Tuning a minibinder against TXN2

The surface this binder covers on TXN2, a thioredoxin from Flustrina, is a stretch of loops with exposed backbone, flanked by a helix bearing acidic and nonpolar side chains. The 67-residue minibinder lays two helices across it. All structures and binding effects described here are computed, not measured.

Target sequence: MALRQTAFKILNGKVWGQSLKCQQVVGRLHHGMQQRFIQTSLTNLDKFEVINIQDEKHFEEHVTQSKTPVVLDFHATWCGPCKLLAPRLEKVLSNHANPVNLVKVDVDKFEDLAIKYRVQGVPAIFAIKDGRVVDKFVGLKEEDIIEGFVEKLTS

Starting binder: PVSILYRINRLVYRIRRYITKRIIRYFKRTYNLRGKRLKRLYRFLFRINMRLTRYQNYLYFYYIRIA

Modelled complex:
């Protein structure tokens, strides 16, 4: 049962994320005219973000160093079930009360990252909290199972 | 039906995980693999597992498409 702990020693608990600054162009049609002046830094916070990893530094910023829980999605371009799962993940995360970012890693571009997490099949979905894996699943899942997975992550 | 095929794919995945863990454990104990040699073993098994996954996903995805 301790096998997974050794695989995650490399992650070492660097916890730091950068939120994307989403500037909603639209205010409310009759209330949103005050876009910038009533929206201090607080109101342009946090929607969940979908992050496609471009390099290992990008991965460290958004996963290892993230202060918020993260859903990590290992996928591949040849993976049909991955393409079916992605919109389900996005739907569940977009409807979730707490912002949880979706980080996507292509296993063919980032073999060493996939190996670090002991990925042996795709899609492989990891729930990450404070840079540590708290739960995972592999394969296509229905939205209700994904909802439970995300709720477990955020509570 | 679809659930039977799903269950078979999950069983095959579990078997592959188990075999991969046993191979790694065996080589670490028998040959005391460390460092770069251990990384090469992980990479080799990873690439094999991805080829097998691609085949399994193709069969599963094909079945979904024709249903």
């Amino acid at each position: 049962m301790a096998l997974r702990q050794t695989a995650f020693k490399i992650l070492n608990g660097k916890v730091w994320g950068q939120s994307l600054k989403c500037q909603q162009v639209v205010g409310r049609l009759h209330h949103g005219m005050q876009q910038r002046f009533i929206q201090t830094s607080l109101t342009n916070l946090d929607k969940f973000e979908v992050i496609n990893i471009q390099d290992e530094k990008h991965f460290e910023e958004h996963v290892t160093q993230s202060k918020t829980p993260v859903v990590l999605d290992f996928h591949a371009t040849w993976c049909g079930p991955c393409k079916l799962l992605a919109p389900r993940l996005e739907k569940v995360l977009s409807n979730h009360a707490n912002p949880v970012n979706l980080v996507k890693v292509d296993v063919d571009k980032f073999e060493d990252l996939a190996i670090k997490y002991r990925v042996q099949g795709v899609p492989a979905i990891f729930a990450i909290k404070d840079g540590r894996v708290v739960d995972k699943f592999v394969g296509l899942k229905e939205e209700d199972i994904i909802e439970g997975f995300v709720e477990k992550l955020t509570s | 039906p679809v659930s039977i095929l799903y269950r078979i794919n999950r069983l095959v995945y579990r078997i592959r995980r188990y075999i991969t863990k046993r191979i790694i454990r065996y080589f670490k104990r028998t040959y005391n693999l460390r460092g770069k040699r251990l990384k090469r073993l992980y990479r080799f098994l990873f690439r094999i597992n991805m080829r097998l996954t691609r085949y399994q996903n193709y069969l599963y995805f094909y079945y979904i498409r024709i249903a």

Each mutant is built on the best design so far, called the template, and compared with it.

1. Asn9His changes a residue in the binder's first helix that has no steady target contact. What is it predicted to do to complex formation? Result: Essentially nothing, and the template stays. Histidine finds no lasting partner either, which probably explains the tie.

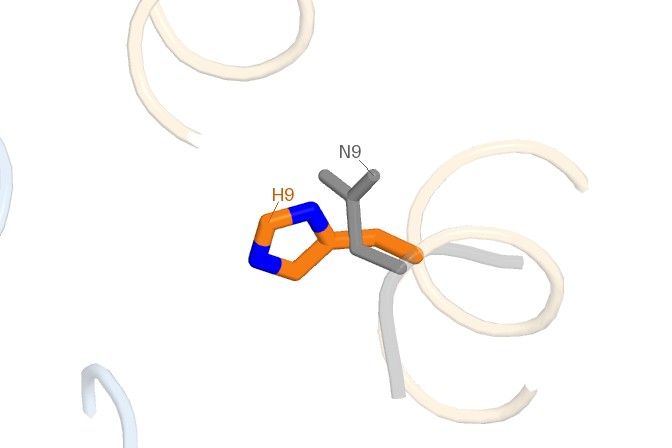
Asn9His, with the old side chain gray and the new one orange; target residues, blue in close-ups, are too distant to appear here. Only one of the repeated predictions is pictured each time, with dashes for its possible hydrogen bonds; the description keeps to bonds found in a majority of the models.

2. Arg10Glu replaces an arginine that hydrogen-bonds to the target's Val138 backbone but sits near its positive Lys141. Is the mutant expected to be at least as good as the template? Result: Yes, it matches it, but is not carried forward. Glu10 forms a salt bridge with Lys141, a gain perhaps offset by losing the backbone bond and some contacts elsewhere.

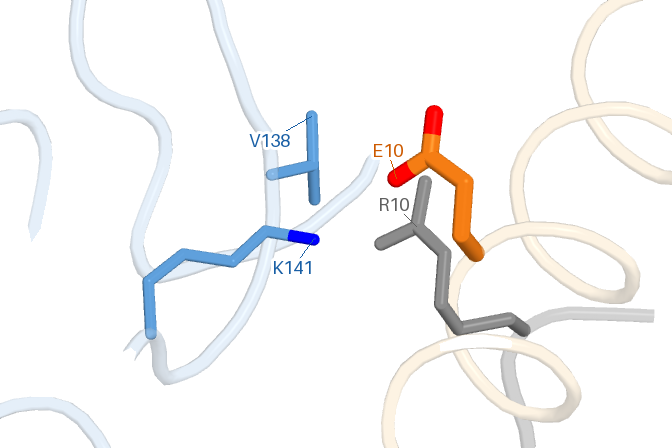
Arg10Glu beside target Val138 and Lys141.

3. Ile64Leu alters a second-helix residue with no persistent hold on the target. How does predicted binding compare with the template's? Result: It is comparable, so Ile64 stays. Leucine also makes no steady contact, and a distant hydrogen bond from binder Tyr42 to target Arg118 disappears at no apparent cost.

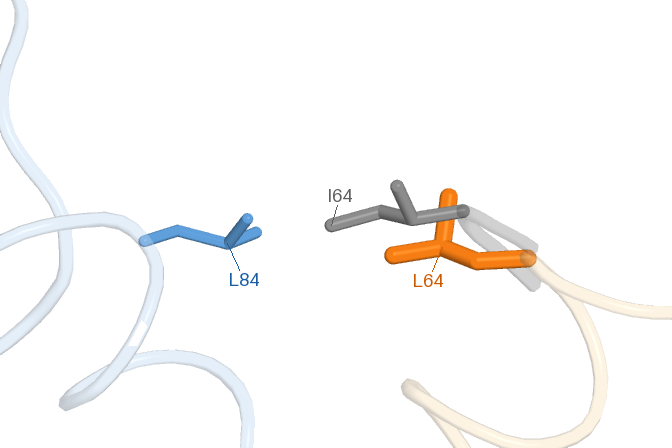
Ile64Leu with target Leu84.

4. Arg10Glu returns alongside Leu11Arg and Arg17Asp. Binder Arg10 bonds to target Val138, Leu11 has no steady partner, and Arg17 rests against target Gln120, near the like charge of Lys136. Would skipping this mutant mean missing a better predicted binder? Result: Yes, it is predicted to bind better and becomes the template. Glu10 pairs with target Lys141, Arg11 stays free of the target, and Asp17 only grazes Gln120. Since Arg10Glu alone was neutral, relief of repulsion near Lys136 may contribute, but no single substitution can take the credit.

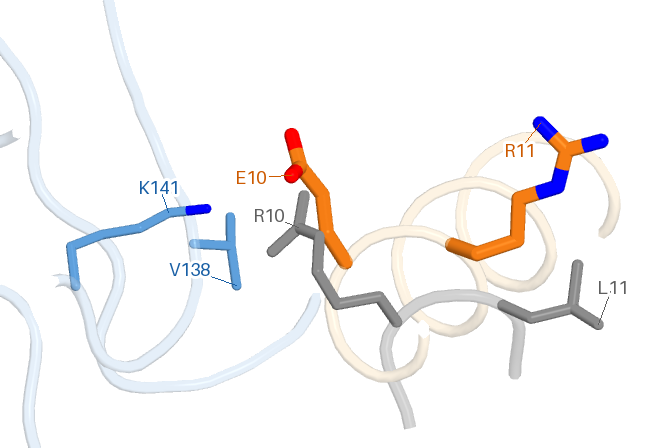
Arg10Glu and Leu11Arg with target Val138 and Lys141.

5. Asn49Tyr, Met50Trp and Thr53Trp change the middle of the second helix. Asn49 hydrogen-bonds to target Gln120, Met50 lies against target Trp78 and Val119 through Gly121, and Thr53 touches Trp78, Gly121 and Val122 while bonding to the Gln120 backbone. Is this mutant predicted to bind more tightly? Result: No, far more weakly. It has no reliable modelled pose, so new contacts cannot be read. Three large rings may simply overcrowd a close-fitting patch.

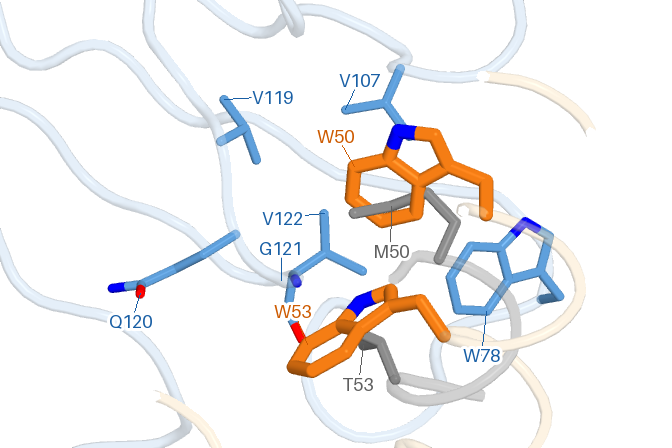
Met50Trp and Thr53Trp with target Trp78, Val107 and Val119 through Val122.

6. Thr53Met changes only the threonine that bonds to the target's Gln120 backbone. Which is predicted to bind more tightly, mutant or template? Result: The template. Methionine still touches target Trp78, Gly121 and Val122, but the hydrogen bond goes, the pose shifts, and binder Tyr13 loses its bond to the Val122 backbone. New contacts elsewhere apparently cannot make up for a small side chain with a well-placed hydroxyl.

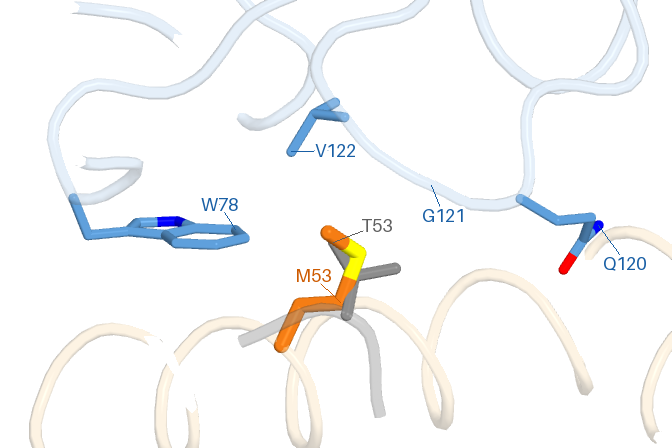
Thr53Met among target Trp78, Gln120, Gly121 and Val122.

7. Thr53Lys puts a lysine in the same spot, between target Trp78 and the Gln120 loop. What is the expected effect on complex formation? Result: It is predicted to be strongly disfavoured. Of threonine's partners, lysine keeps only Trp78. Like methionine it is long and lacks the hydroxyl, and it probably pays extra for bringing a charge into a snug site.

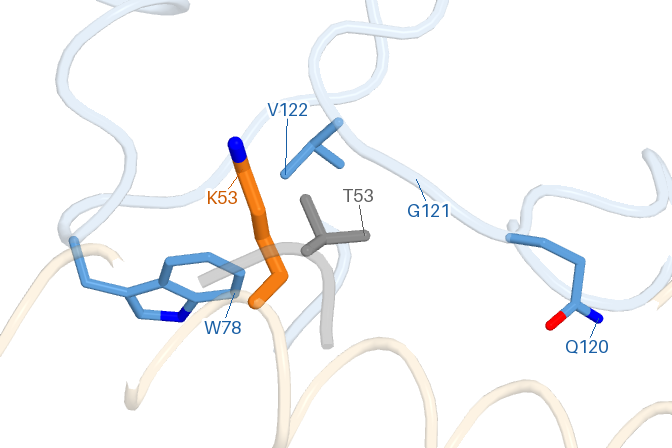
Thr53Lys among target Trp78, Gln120, Gly121 and Val122.

8. Arg43Ser, Phe46Trp and Arg47Tyr face the target's acidic helix. Binder Arg43 forms salt bridges with its Glu111 and Asp112, Arg47 pairs with Glu111, and Phe46 nestles against Glu111, Ala114 and Ile115. Does the mutant at least equal the template in predicted binding? Result: No, it falls far short. No dependable pose emerges. Removing the salt bridges and enlarging the ring could both hurt, and their effects cannot be separated.

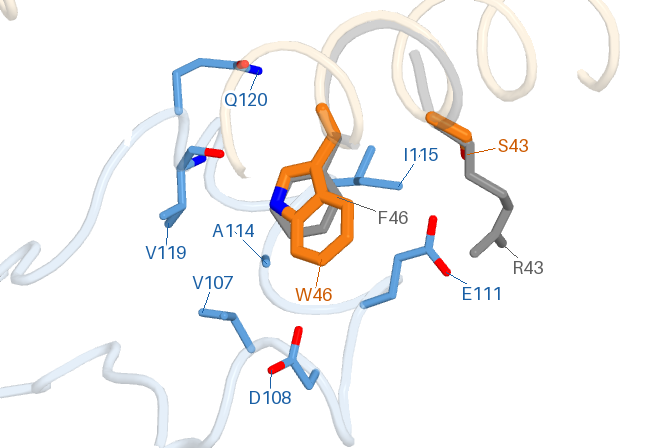
Phe46Trp and Arg43Ser with target residues including Glu111, Ala114 and Ile115.

9. Arg16Val replaces a first-helix arginine that hydrogen-bonds to the target's Gln120 backbone. How does the binder compare afterwards? Result: It is predicted to bind far worse than the template. Valine makes no steady contact, and binder Tyr6 lets go of target Glu142. Reaching that backbone seems to require a long hydrogen-bond donor, and valine is also less suited to a helix.

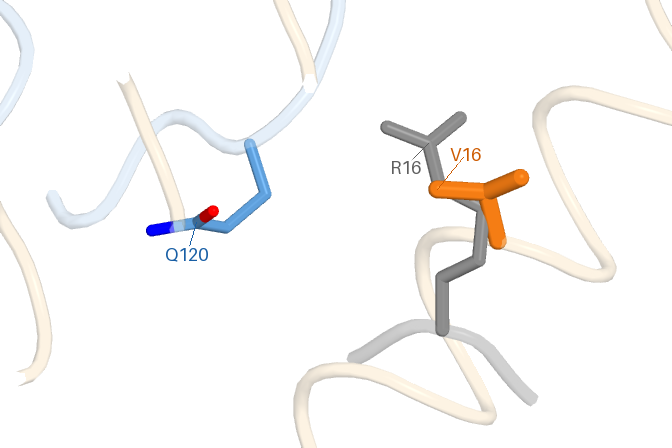
Arg16Val with target Gln120.

10. Tyr60Phe removes the hydroxyl from a ring that leans on target Leu140. Would leaving it out mean overlooking a better binder? Result: Yes, predicted binding improves, and this is the new template. Phe60 keeps the Leu140 contact, while binder Tyr6 gains one with target Lys141. A plain ring may suit these nonpolar surroundings better, though the contacts say little about why.

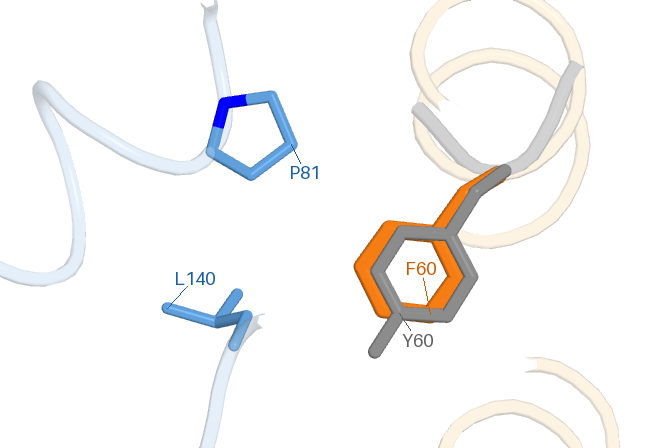
Tyr60Phe with target Pro81 and Leu140.

11. Arg43Pro swaps the arginine that pairs with target Glu111 and Asp112 and touches Ile115. Is modelled binding tighter than the template's? Result: No, it is much weaker. Proline retains the Ile115 contact but neither salt bridge. Lost charge pairing is a likely cause, although proline may also disturb the helix.

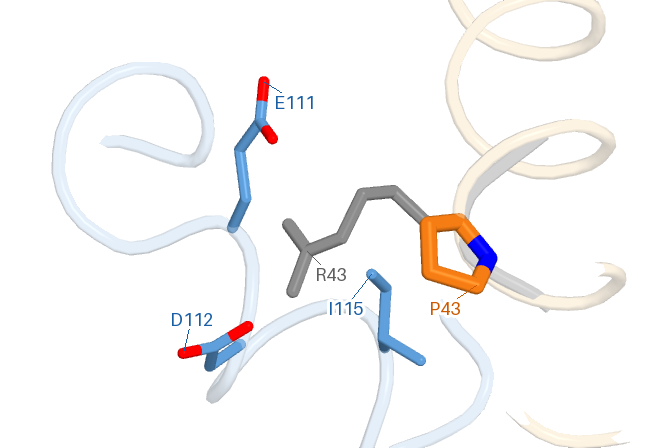
Arg43Pro with target Glu111, Asp112 and Ile115.

12. Arg16Val, Phe46Val and Asn49Ser come together. Binder Arg16 and Asn49 both hydrogen-bond to target Gln120, while Phe46 covers target Val107, Glu111, Ala114 and Ile115. Does the mutant or the template have the stronger predicted binding? Result: The template, by a wide margin. The mutant cannot be placed with confidence. Arg16Val was already very costly alone, so the harm from the other substitutions, if any, is unknown.

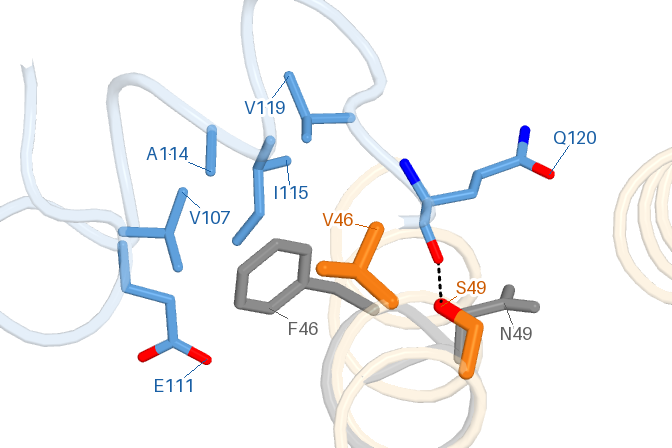
Phe46Val and Asn49Ser with target residues including Val107, Ile115 and Gln120.

13. Phe61Met replaces a ring lying over target Gly80, Pro81 and Leu84. How should complex formation respond? Result: It is predicted to be favoured, and Met61 joins the template. Methionine touches the same residues, and neighbouring binder Phe60 now reaches Pro81. A flexible chain probably follows this surface more closely and lets its neighbour settle.

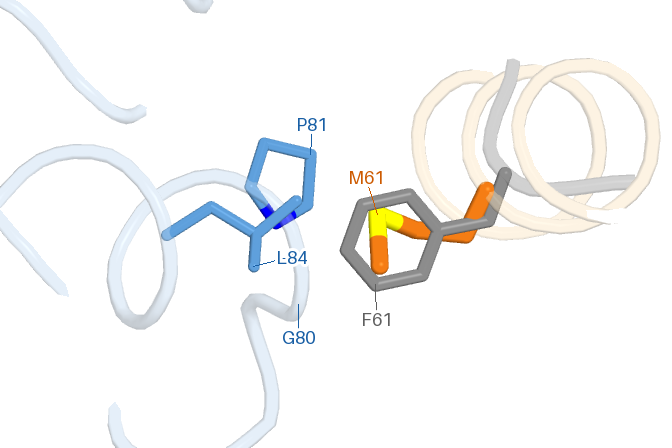
Phe61Met with target Gly80, Pro81 and Leu84.

14. Met61Tyr exchanges that methionine, on target Gly80, Pro81 and Leu84, for tyrosine. Does its predicted binding meet the template's standard? Result: No, it falls short. Tyrosine keeps Gly80 and Leu84 but loses Pro81. Both aromatic residues tried here trail methionine, suggesting that a rigid ring fits less well.

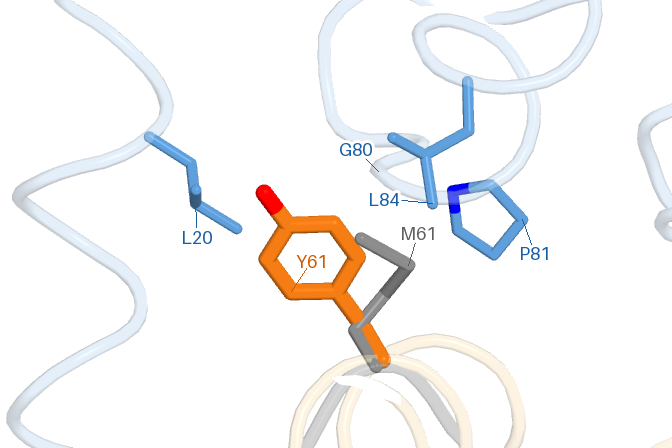
Met61Tyr, with the old binder laid onto the new pose, near target residues including Gly80, Pro81 and Leu84.

15. Tyr6Asn changes a residue that now hydrogen-bonds to target Arg88 and lies along Leu140, Lys141 and Glu142. How does the mutant compare with the template? Result: It is predicted to bind worse. Asparagine merely brushes Leu140 and Glu142, and binder Tyr13 loses touch with target Gly139. The shorter side chain apparently cannot span this loop.

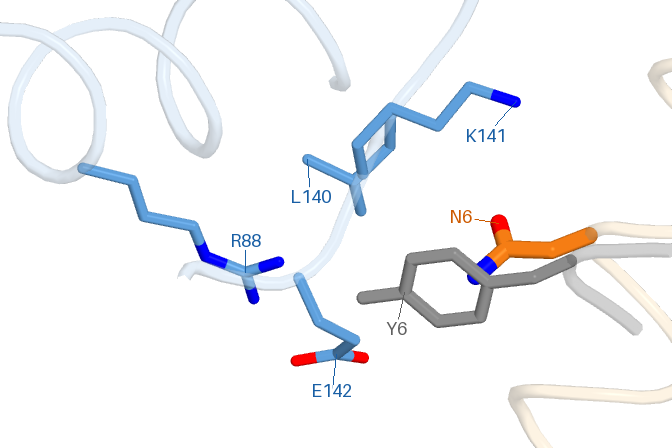
Tyr6Asn with target Arg88, Leu140, Lys141 and Glu142.

16. Met50Phe, Asn57Phe and Met61Phe line the second helix with phenylalanines. Met50 touches target Trp78, Gln120 and Gly121, Asn57 meets target Pro81 and bonds to the Val122 backbone, and Met61 covers target Gly80, Pro81 and Leu84. Would dropping this mutant forfeit a better binder? Result: No, predicted binding declines sharply. There is no trustworthy pose to inspect. Phenylalanine cannot make Asn57's hydrogen bond and already trailed methionine at position 61, but the blame cannot be apportioned.

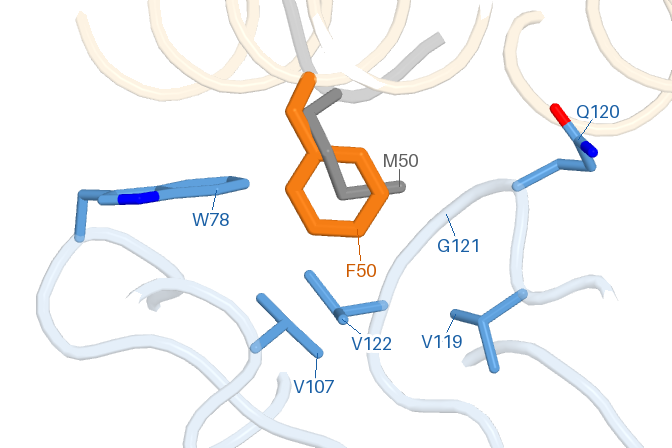
Met50Phe with target Trp78, Val107 and Val119 through Val122.

The best design overall is mutant 13, which carries Arg10Glu, Leu11Arg, Arg17Asp, Tyr60Phe and Phe61Met. Its modelled interface is confident, and it is predicted to bind far better than the starting binder.

Final binder: PVSILYRINERVYRIRDYITKRIIRYFKRTYNLRGKRLKRLYRFLFRINMRLTRYQNYLFMYYIRIA

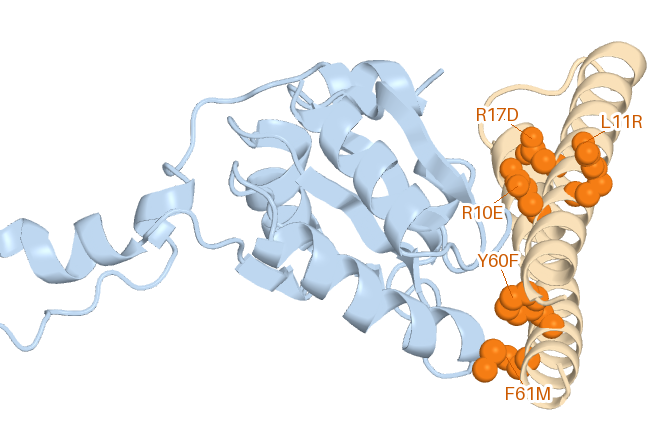
The final complex, with the target pale blue, the binder pale orange and side chains that differ from the start as orange spheres.

So what does TXN2 want? At the centre, the predictions favour polar side chains that reach the target's exposed backbone: a long Arg16 and a small Thr53 for Gln120. Binder Tyr13 and Asn57 do the same for Val122, and Met50 lies against target Trp78, though none of these three was changed alone.

Around that centre, the predictions favour keeping binder Arg43 and Arg47 opposite target Glu111 and Asp112, with Phe46 beside them, and possibly less positive charge facing target Lys136 and Lys141. They also favour a long aromatic Tyr6 along the target's Leu140 loop, a nonpolar ring at binder position 60 and a flexible methionine at 61. They argue against crowding the centre with rings, putting long side chains at 53, shortening 6 or 16, and placing proline at 43.